# Shaping a helical minibinder against an AfsR/SARP regulator

The starting design is an 89-residue helical minibinder, and its target comes from an AfsR/SARP family transcriptional regulator of Actinomadura.

Target: MAGLEFRLFGPLEVADATGRILDLGVRKQRALAAMLATEPGRVVSLDRLVEELWEGDPPAGATRTLQAYIAHLRRVLEPDRPPRTPPATLLTRDPGYLLAVAPGQVDLERFAAGAAEGRAALARGAHREALAALDRALELWRG

Starting design: ERRERFRERFIRFFEDLERLLDDDGGFSDHWYAAYDPIFPLLRRLKYLIEAEAEGDVDRRDILRLFENLDFFLGRIVIRMRFRARRRRR

Structure prediction before any mutation:
């Protein structure tokens, strides 16, 4: 497990294994990280990332800029990674990039799982179990 | 009676959620704000489960609200993935 926690509810936060919040950089760099974290373990194409980051109107050089953002995020997410070793968290996977984290490392995925647990428990009439699942999902709120 | 008032609040709640998602809800720099209304919805579902245990609310109505939650979570992700297509017009 990478030990990182991606918090999408509210402004993006990423915490390391010690609970320290990582400085992901400027608005578009944070948006890039958030986009990848909404699809943990799945490839998001370069074309889609460019289109979303510039809302369908990318400037000349947008692809180069995105690649620089990826390089920056890699340094932030894996600060102790030795030079010239392959990244383990933010991977290049044709035709784009993949955030190699488990769903349990993303608060949105934990929320969805908690809600699904609550629904299933209610369908069985297990009220205390349903309430407990929803309480756990509600604890993900940072506001 | 109580069931009708519950349905009216339920309809208004989803109407409020749709306004918060905006007709073009994917073009804002603050895309993550679309998730904020989901927590009040979950809190309401919790209170409704308590009311169902007391006989005041039908379990089937609550299960339909869970279906709507799943629908809105999916719409939020889909709008984020396809908003650029809508802006080309």
């Amino acid at each position: 497990m990478a030990g990182l926690e991606f918090r999408l509810f509210g402004p993006l936060e990423v915490a390391d294994a010690t609970g320290r919040i990582l400085d992901l950089g400027v608005r578009k760099q944070r948006a890039l990280a958030a986009m990848l974290a909404t699809e943990p373990g799945r490839v998001v194409s370069l074309d889609r990332l460019v289109e979303e980051l510039w809302e369908g109107d990318p400037p000349a050089g947008a692809t180069r800029t995105l690649q620089a953002y990826i390089a920056h995020l890699r340094r932030v997410l894996e600060p102790d990674r030795p030079p010239r070793t392959p990244p383990a968290t933010l991977l290049t996977r044709d035709p784009g990039y993949l955030l190699a984290v488990a769903p349990g490392q993303v608060d949105l995925e934990r929320f969805a799982a908690g809600a699904a647990e609550g629904r299933a428990a209610l369908a069985r009439g297990a009220h205390r179990e349903a309430l407990a699942a929803l309480d756990r999902a509600l604890e993900l709120w940072r506001g | 009676e109580r069931r009708e008032r519950f349905r009216e609040r339920f309809i208004r709640f989803f109407e409020d959620l749709e306004r918060l998602l905006d007709d073009d809800g994917g073009f804002s720099d603050h895309w993550y704000a679309a998730y904020d209304p989901i927590f009040p919805l979950l809190r309401r579902l919790k209170y409704l489960i308590e009311a169902e245990a007391e006989g005041d609310v039908d379990r089937r109505d609550i299960l339909r609200l869970f279906e709507n939650l799943d629908f809105f979570l999916g719409r939020i992700v889909i709008r984020m993935r396809f908003r650029a297509r809508r802006r080309r017009r």

Binder helices 2 and 3 lie along a largely hydrophobic surface that includes target F9, F111, L122, L134, L138 and W141. The end of helix 3 and helix 4 reach a charged patch around target E39, R48 and E51.

All structures and effects here are computed, and none has been confirmed by experiment. Each variant is compared with the baseline, the best design up to that point.

## Around target F111 and A34

The first variant, L69F, is predicted to stabilize binding and becomes the baseline. On binder helix 3, L69 only grazes target F111 and A115, whereas F69 rests against F111. The larger ring probably closes a gap that leucine leaves. Binder R81 also gains a hydrogen bond to the backbone of target T38.

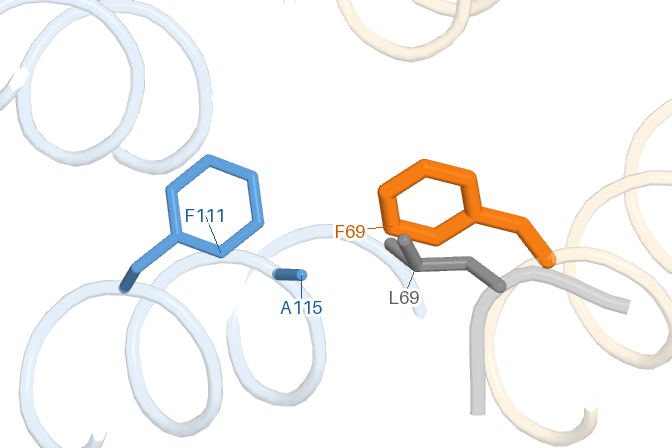
L69F beside target F111 and A115, with the old side chain in gray, the new one in orange and target residues in blue. In every panel, a dashed line is a polar contact in that particular model; the text follows the consensus of the predictions, so the two can differ.

Between the baseline and F27W, neither is predicted to bind better, so the baseline stays. F27, on binder helix 2, touches target A34 and M35, and tryptophan extends that reach to T38 and E52. The contacts do not explain why the wider footprint brings no gain.

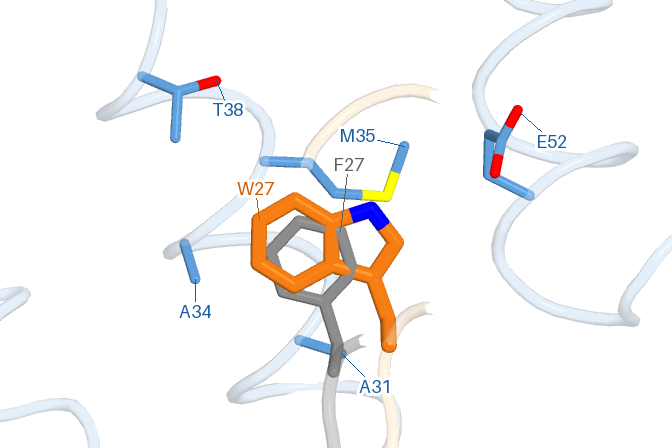
F27W with target A31, A34, M35, T38 and E52.

The modeled complex suggests that W31V with L42M, both on helix 2, loosens binding, and the pair is dropped. Valine loses the hold W31 has on target L8 and A34. Methionine keeps the contacts of L42 with target F111, L134 and L138 and adds A115, while binder R81 loses its bond to target T38. Removing the large ring is a plausible cause, but neither mutation is tested alone.

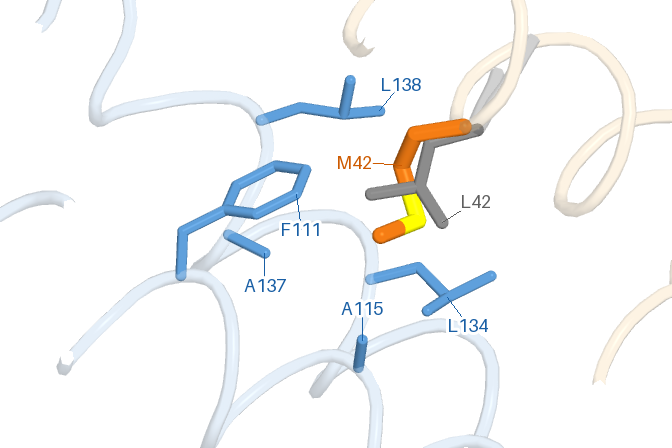
L42M with target F111, A115, L134, A137 and L138.

Under L73W with F82Y, predicted binding is better, and both are carried forward. On helix 3, L73 touches target F111 and A112; tryptophan covers these and also reaches F9 and L108. In the following loop, F82 skims target R48 and E52, while tyrosine settles against R48. Broader hydrophobic burial and a ring against arginine could each help, and their shares cannot be separated.

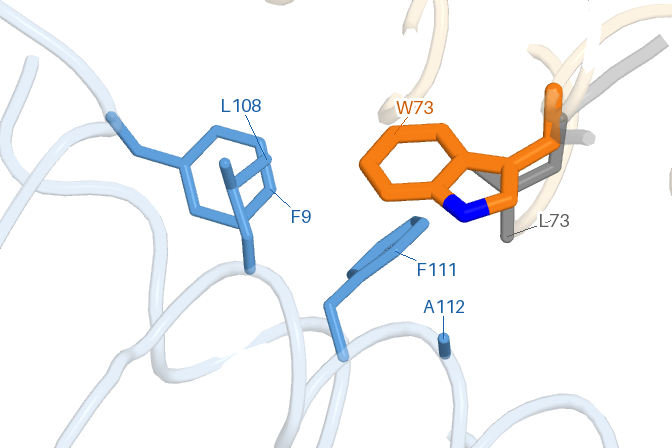
L73W with target F9, L108, F111 and A112.

## The ends of the interface

With R81I, predicted binding weakens sharply, and the baseline stands. R81, at the end of binder helix 3, lies against target T38 and E39 and hydrogen-bonds to the T38 backbone, while its own backbone bonds to target R48. The variant cannot be placed reliably on the target, so its contacts are unknown. Isoleucine's lack of reach and of a side-chain hydrogen-bond donor may be responsible.

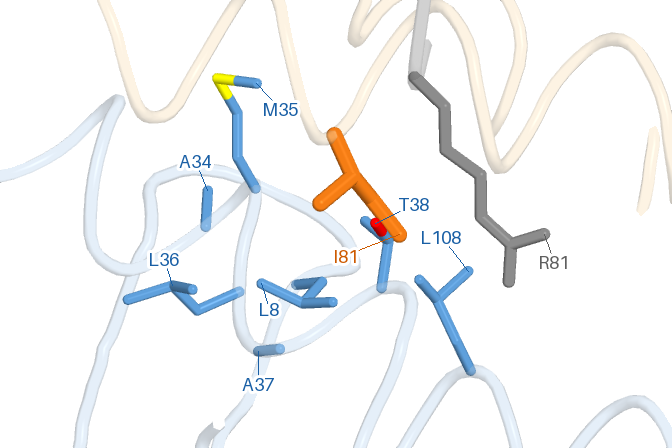
R81I, with the variant laid onto the earlier design's pose, near target L8, A34, M35, T38 and L108.

The prediction places A53I level with the baseline, and it is not kept. At the end of binder helix 2, alanine and isoleucine both touch target H127. The extra bulk finds no new partner.

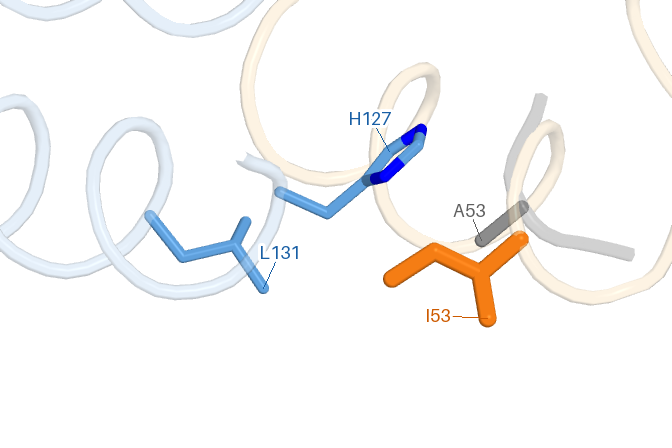
A53I with target H127 and L131.

R83A is predicted to be neutral for binding and is also set aside. On binder helix 4, R83 bonds to target E52 through its backbone, while alanine only brushes that residue; binder F27 picks up contact with target A34. The arginine side chain appears to contribute little in this baseline.

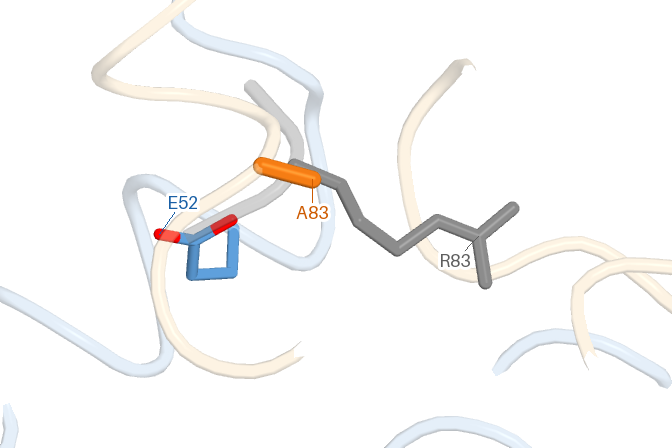
R83A with target E52.

## The hydrophobic center

Of the baseline and F39S, the baseline is by far the better predicted binder and remains in place. F39, midway along binder helix 2, nests among target F9, F111, L138, L140 and W141. Serine keeps only faint contact with L138 and W141, and binder L42 loses target L134. A small polar side chain probably leaves this nonpolar pocket unfilled.

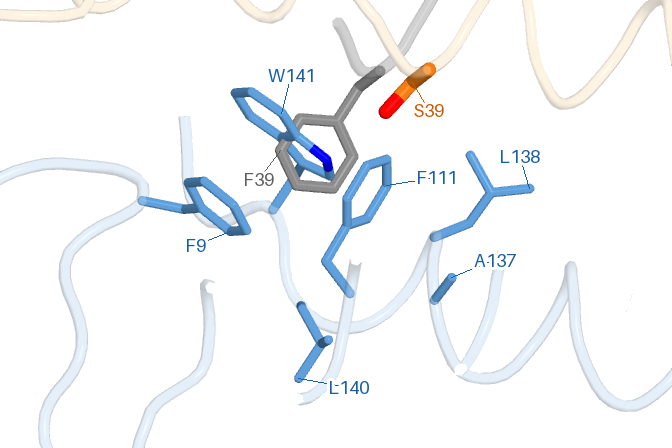
F39S with target F9, F111, A137, L138, L140 and W141.

Modeling suggests that F66Q greatly loosens binding, so it is discarded. F66, on binder helix 3, lies against target R119, L122 and L134. No dependable arrangement emerges for the variant, but a polar amide is likely a poor substitute for a ring among leucines.

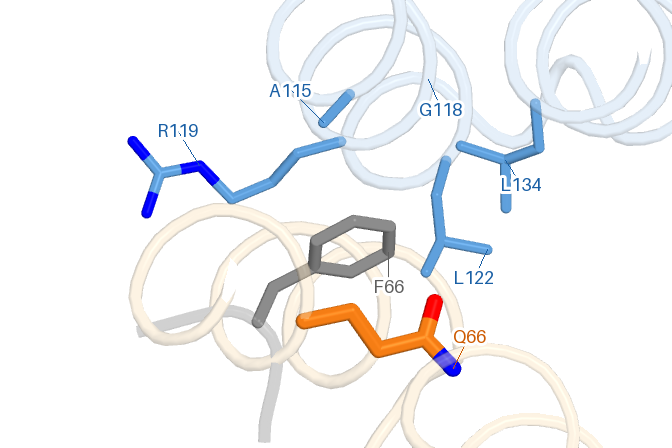
F66Q, with the variant laid onto the earlier design's pose, near target A115, G118, R119, L122 and L134.

## Helix 2 and its neighbors

Under F27W with D36K, computed binding is better, and the pair enters the baseline. F27 has no consistent target contact at this stage, whereas tryptophan meets target A31, A34, M35 and E52 and hydrogen-bonds to E52. Lysine lies against target W141, which D36 hardly reaches. Binder D29 gains a salt bridge to target R30, and binder Y32 meets W141.

It is tempting to credit D36K, since F27W alone was neutral. That comparison used an earlier baseline, however, so the gain belongs to the pair.

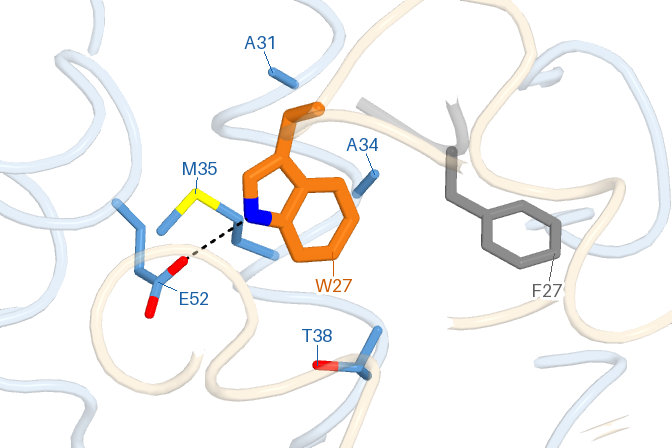
F27W, with the old binder laid onto the new pose, beside target A31, A34, M35, T38 and E52.

With F39L and A53T, predicted binding weakens, and neither is retained. Leucine keeps target W141 but gives up the contacts of F39 with F9, F111 and L138, and threonine loses target H127. Binder Y32, I38 and I49 gain contacts, while binder R88 loses its salt bridge to target E51. An underfilled pocket would agree with F39S, although A53T may share the blame.

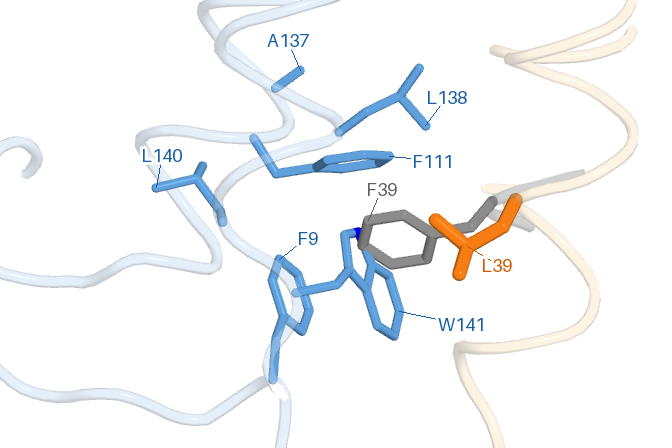
F39L with target F9, F111, A137, L138, L140 and W141.

Y32R with R85E falls below the baseline in the prediction and is dropped. Binder Y32 covers target G10, P11 and W141, whereas arginine only skims G10 and P11. On helix 4, glutamate loses the faint contact of R85 with target E52. Among other shifts, binder Y35 gains a hydrogen bond to target G10 and the binder D29 salt bridge disappears. Losing a flat ring and bringing negative charge toward an acidic patch could both matter.

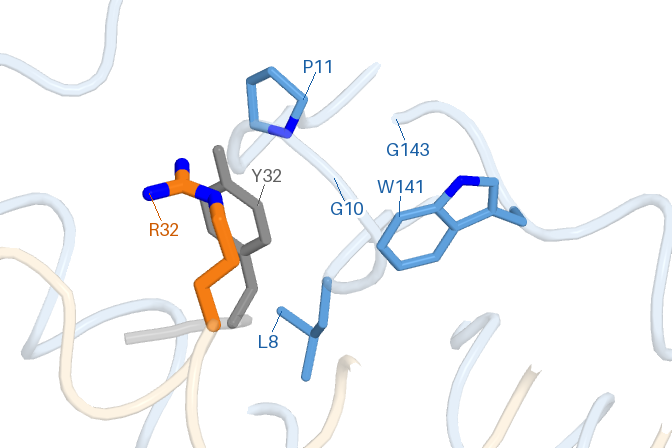
Y32R with target L8, G10, P11, W141 and G143.

S28E is predicted to stabilize binding and joins the baseline. Near the start of binder helix 2, serine just brushes target R27, while the longer, negatively charged glutamate forms a salt bridge with target R30, displacing binder D29 as its partner. Binder W27 trades target M35 for L12 and R30, and binder W31 reaches target T38. The benefit may come from both charge pairing and this resettling.

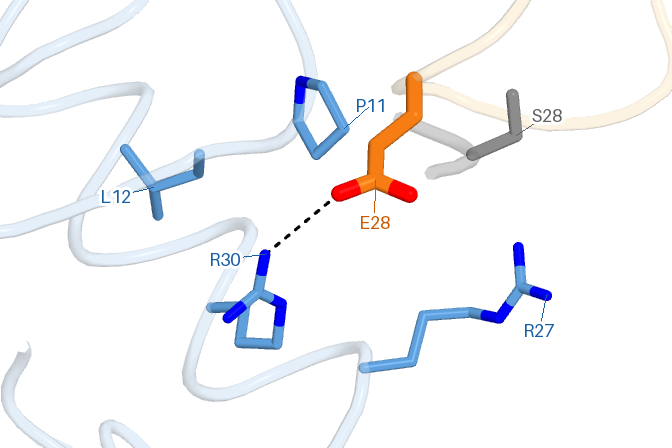
S28E with target P11, L12, R27 and R30.

Of the baseline and Y35F, the baseline is expected to bind better and is kept. Binder Y35 touches target F9 and W141 and hydrogen-bonds to the backbone of G10. Phenylalanine, lacking the hydroxyl, loses that bond and sits against F9 and L108. The binder E28 salt bridge and some W27 contacts also vanish, suggesting that the hydroxyl helps position this end of the helix.

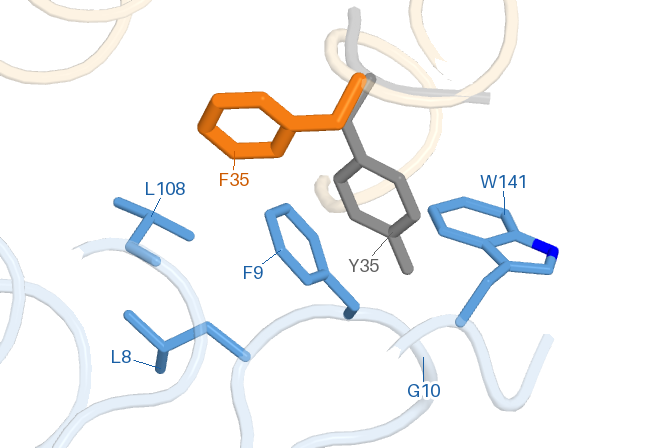
Y35F with target L8, F9, G10, L108 and W141.

## The charged patch and helix 1

Modeled again on the current baseline, R81I greatly loosens binding and is rejected. Binder R81 now forms a salt bridge with target E39 as well as its backbone-directed bond to T38, despite the like charge of target R42 nearby. Isoleucine touches E39 and R48 but makes neither polar link, and binder Y35 loses its bond to target G10. Both R81I results point to arginine as a polar anchor.

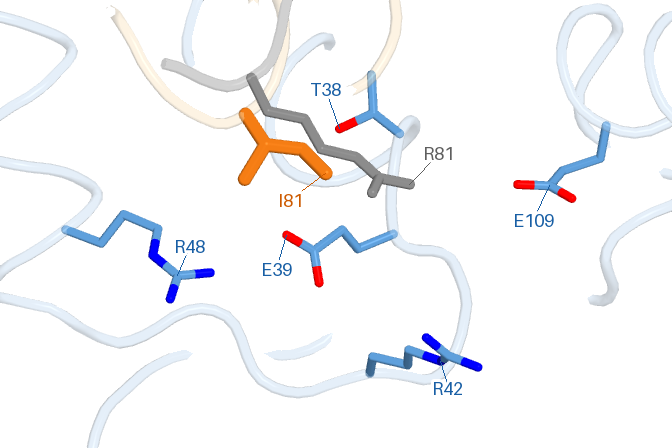
R81I with target T38, E39, R42, R48 and E109.

Under D23G, predicted binding is unaffected, and the baseline is unchanged. Neither aspartate nor glycine at this helix 1 position makes lasting contact with the target, which fits the lack of effect.

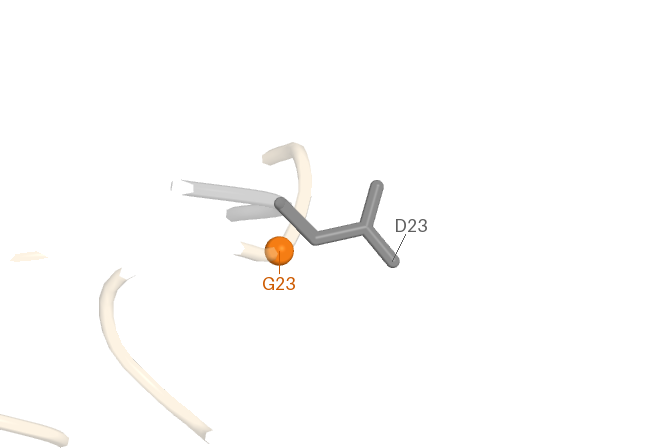
D23G, with no target residue close enough to be drawn.

## What the target favors

The best design carries F27W, S28E, D36K, L69F, L73W and F82Y. It is predicted to bind far better than the starting design, with a confidently modeled interface.

Final design: ERRERFRERFIRFFEDLERLLDDDGGWEDHWYAAYKPIFPLLRRLKYLIEAEAEGDVDRRDILRLFENFDFFWGRIVIRMRYRARRRRR

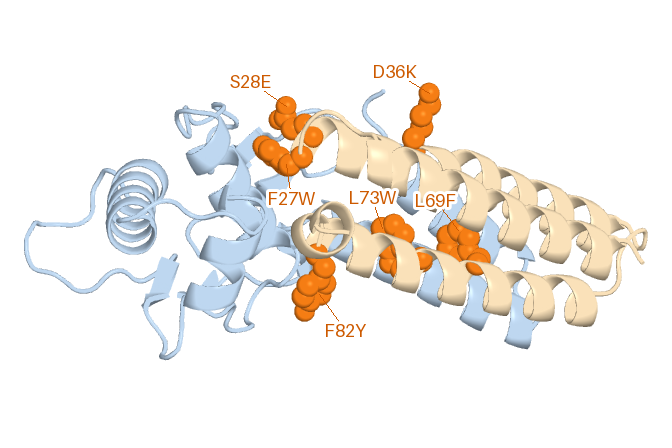
The final complex, with the target in pale blue, the binder in pale orange and side chains that differ from the start as orange spheres.

The predictions favor aromatic side chains over the target's hydrophobic surface: binder F39 in the pocket of target F9, F111, L138 and W141, binder F66 against target L122 and L134, and binder F69 beside target F111. Binder W27, W31, Y32 and W73 fit this pattern, as do K36 and Y82 in lying against large target side chains, though support for these comes from paired mutations.

Around that surface, the predictions favor specific polar partners: binder R81 for target T38 and E39, binder E28 for target R30, and the hydroxyl of binder Y35 for the target G10 backbone. The tested substitutions at binder 23 and 83, and isoleucine at 53, make little difference. The changes to avoid are small or polar replacements for the central rings, loss of the Y35 hydroxyl, and a nonpolar residue in place of R81.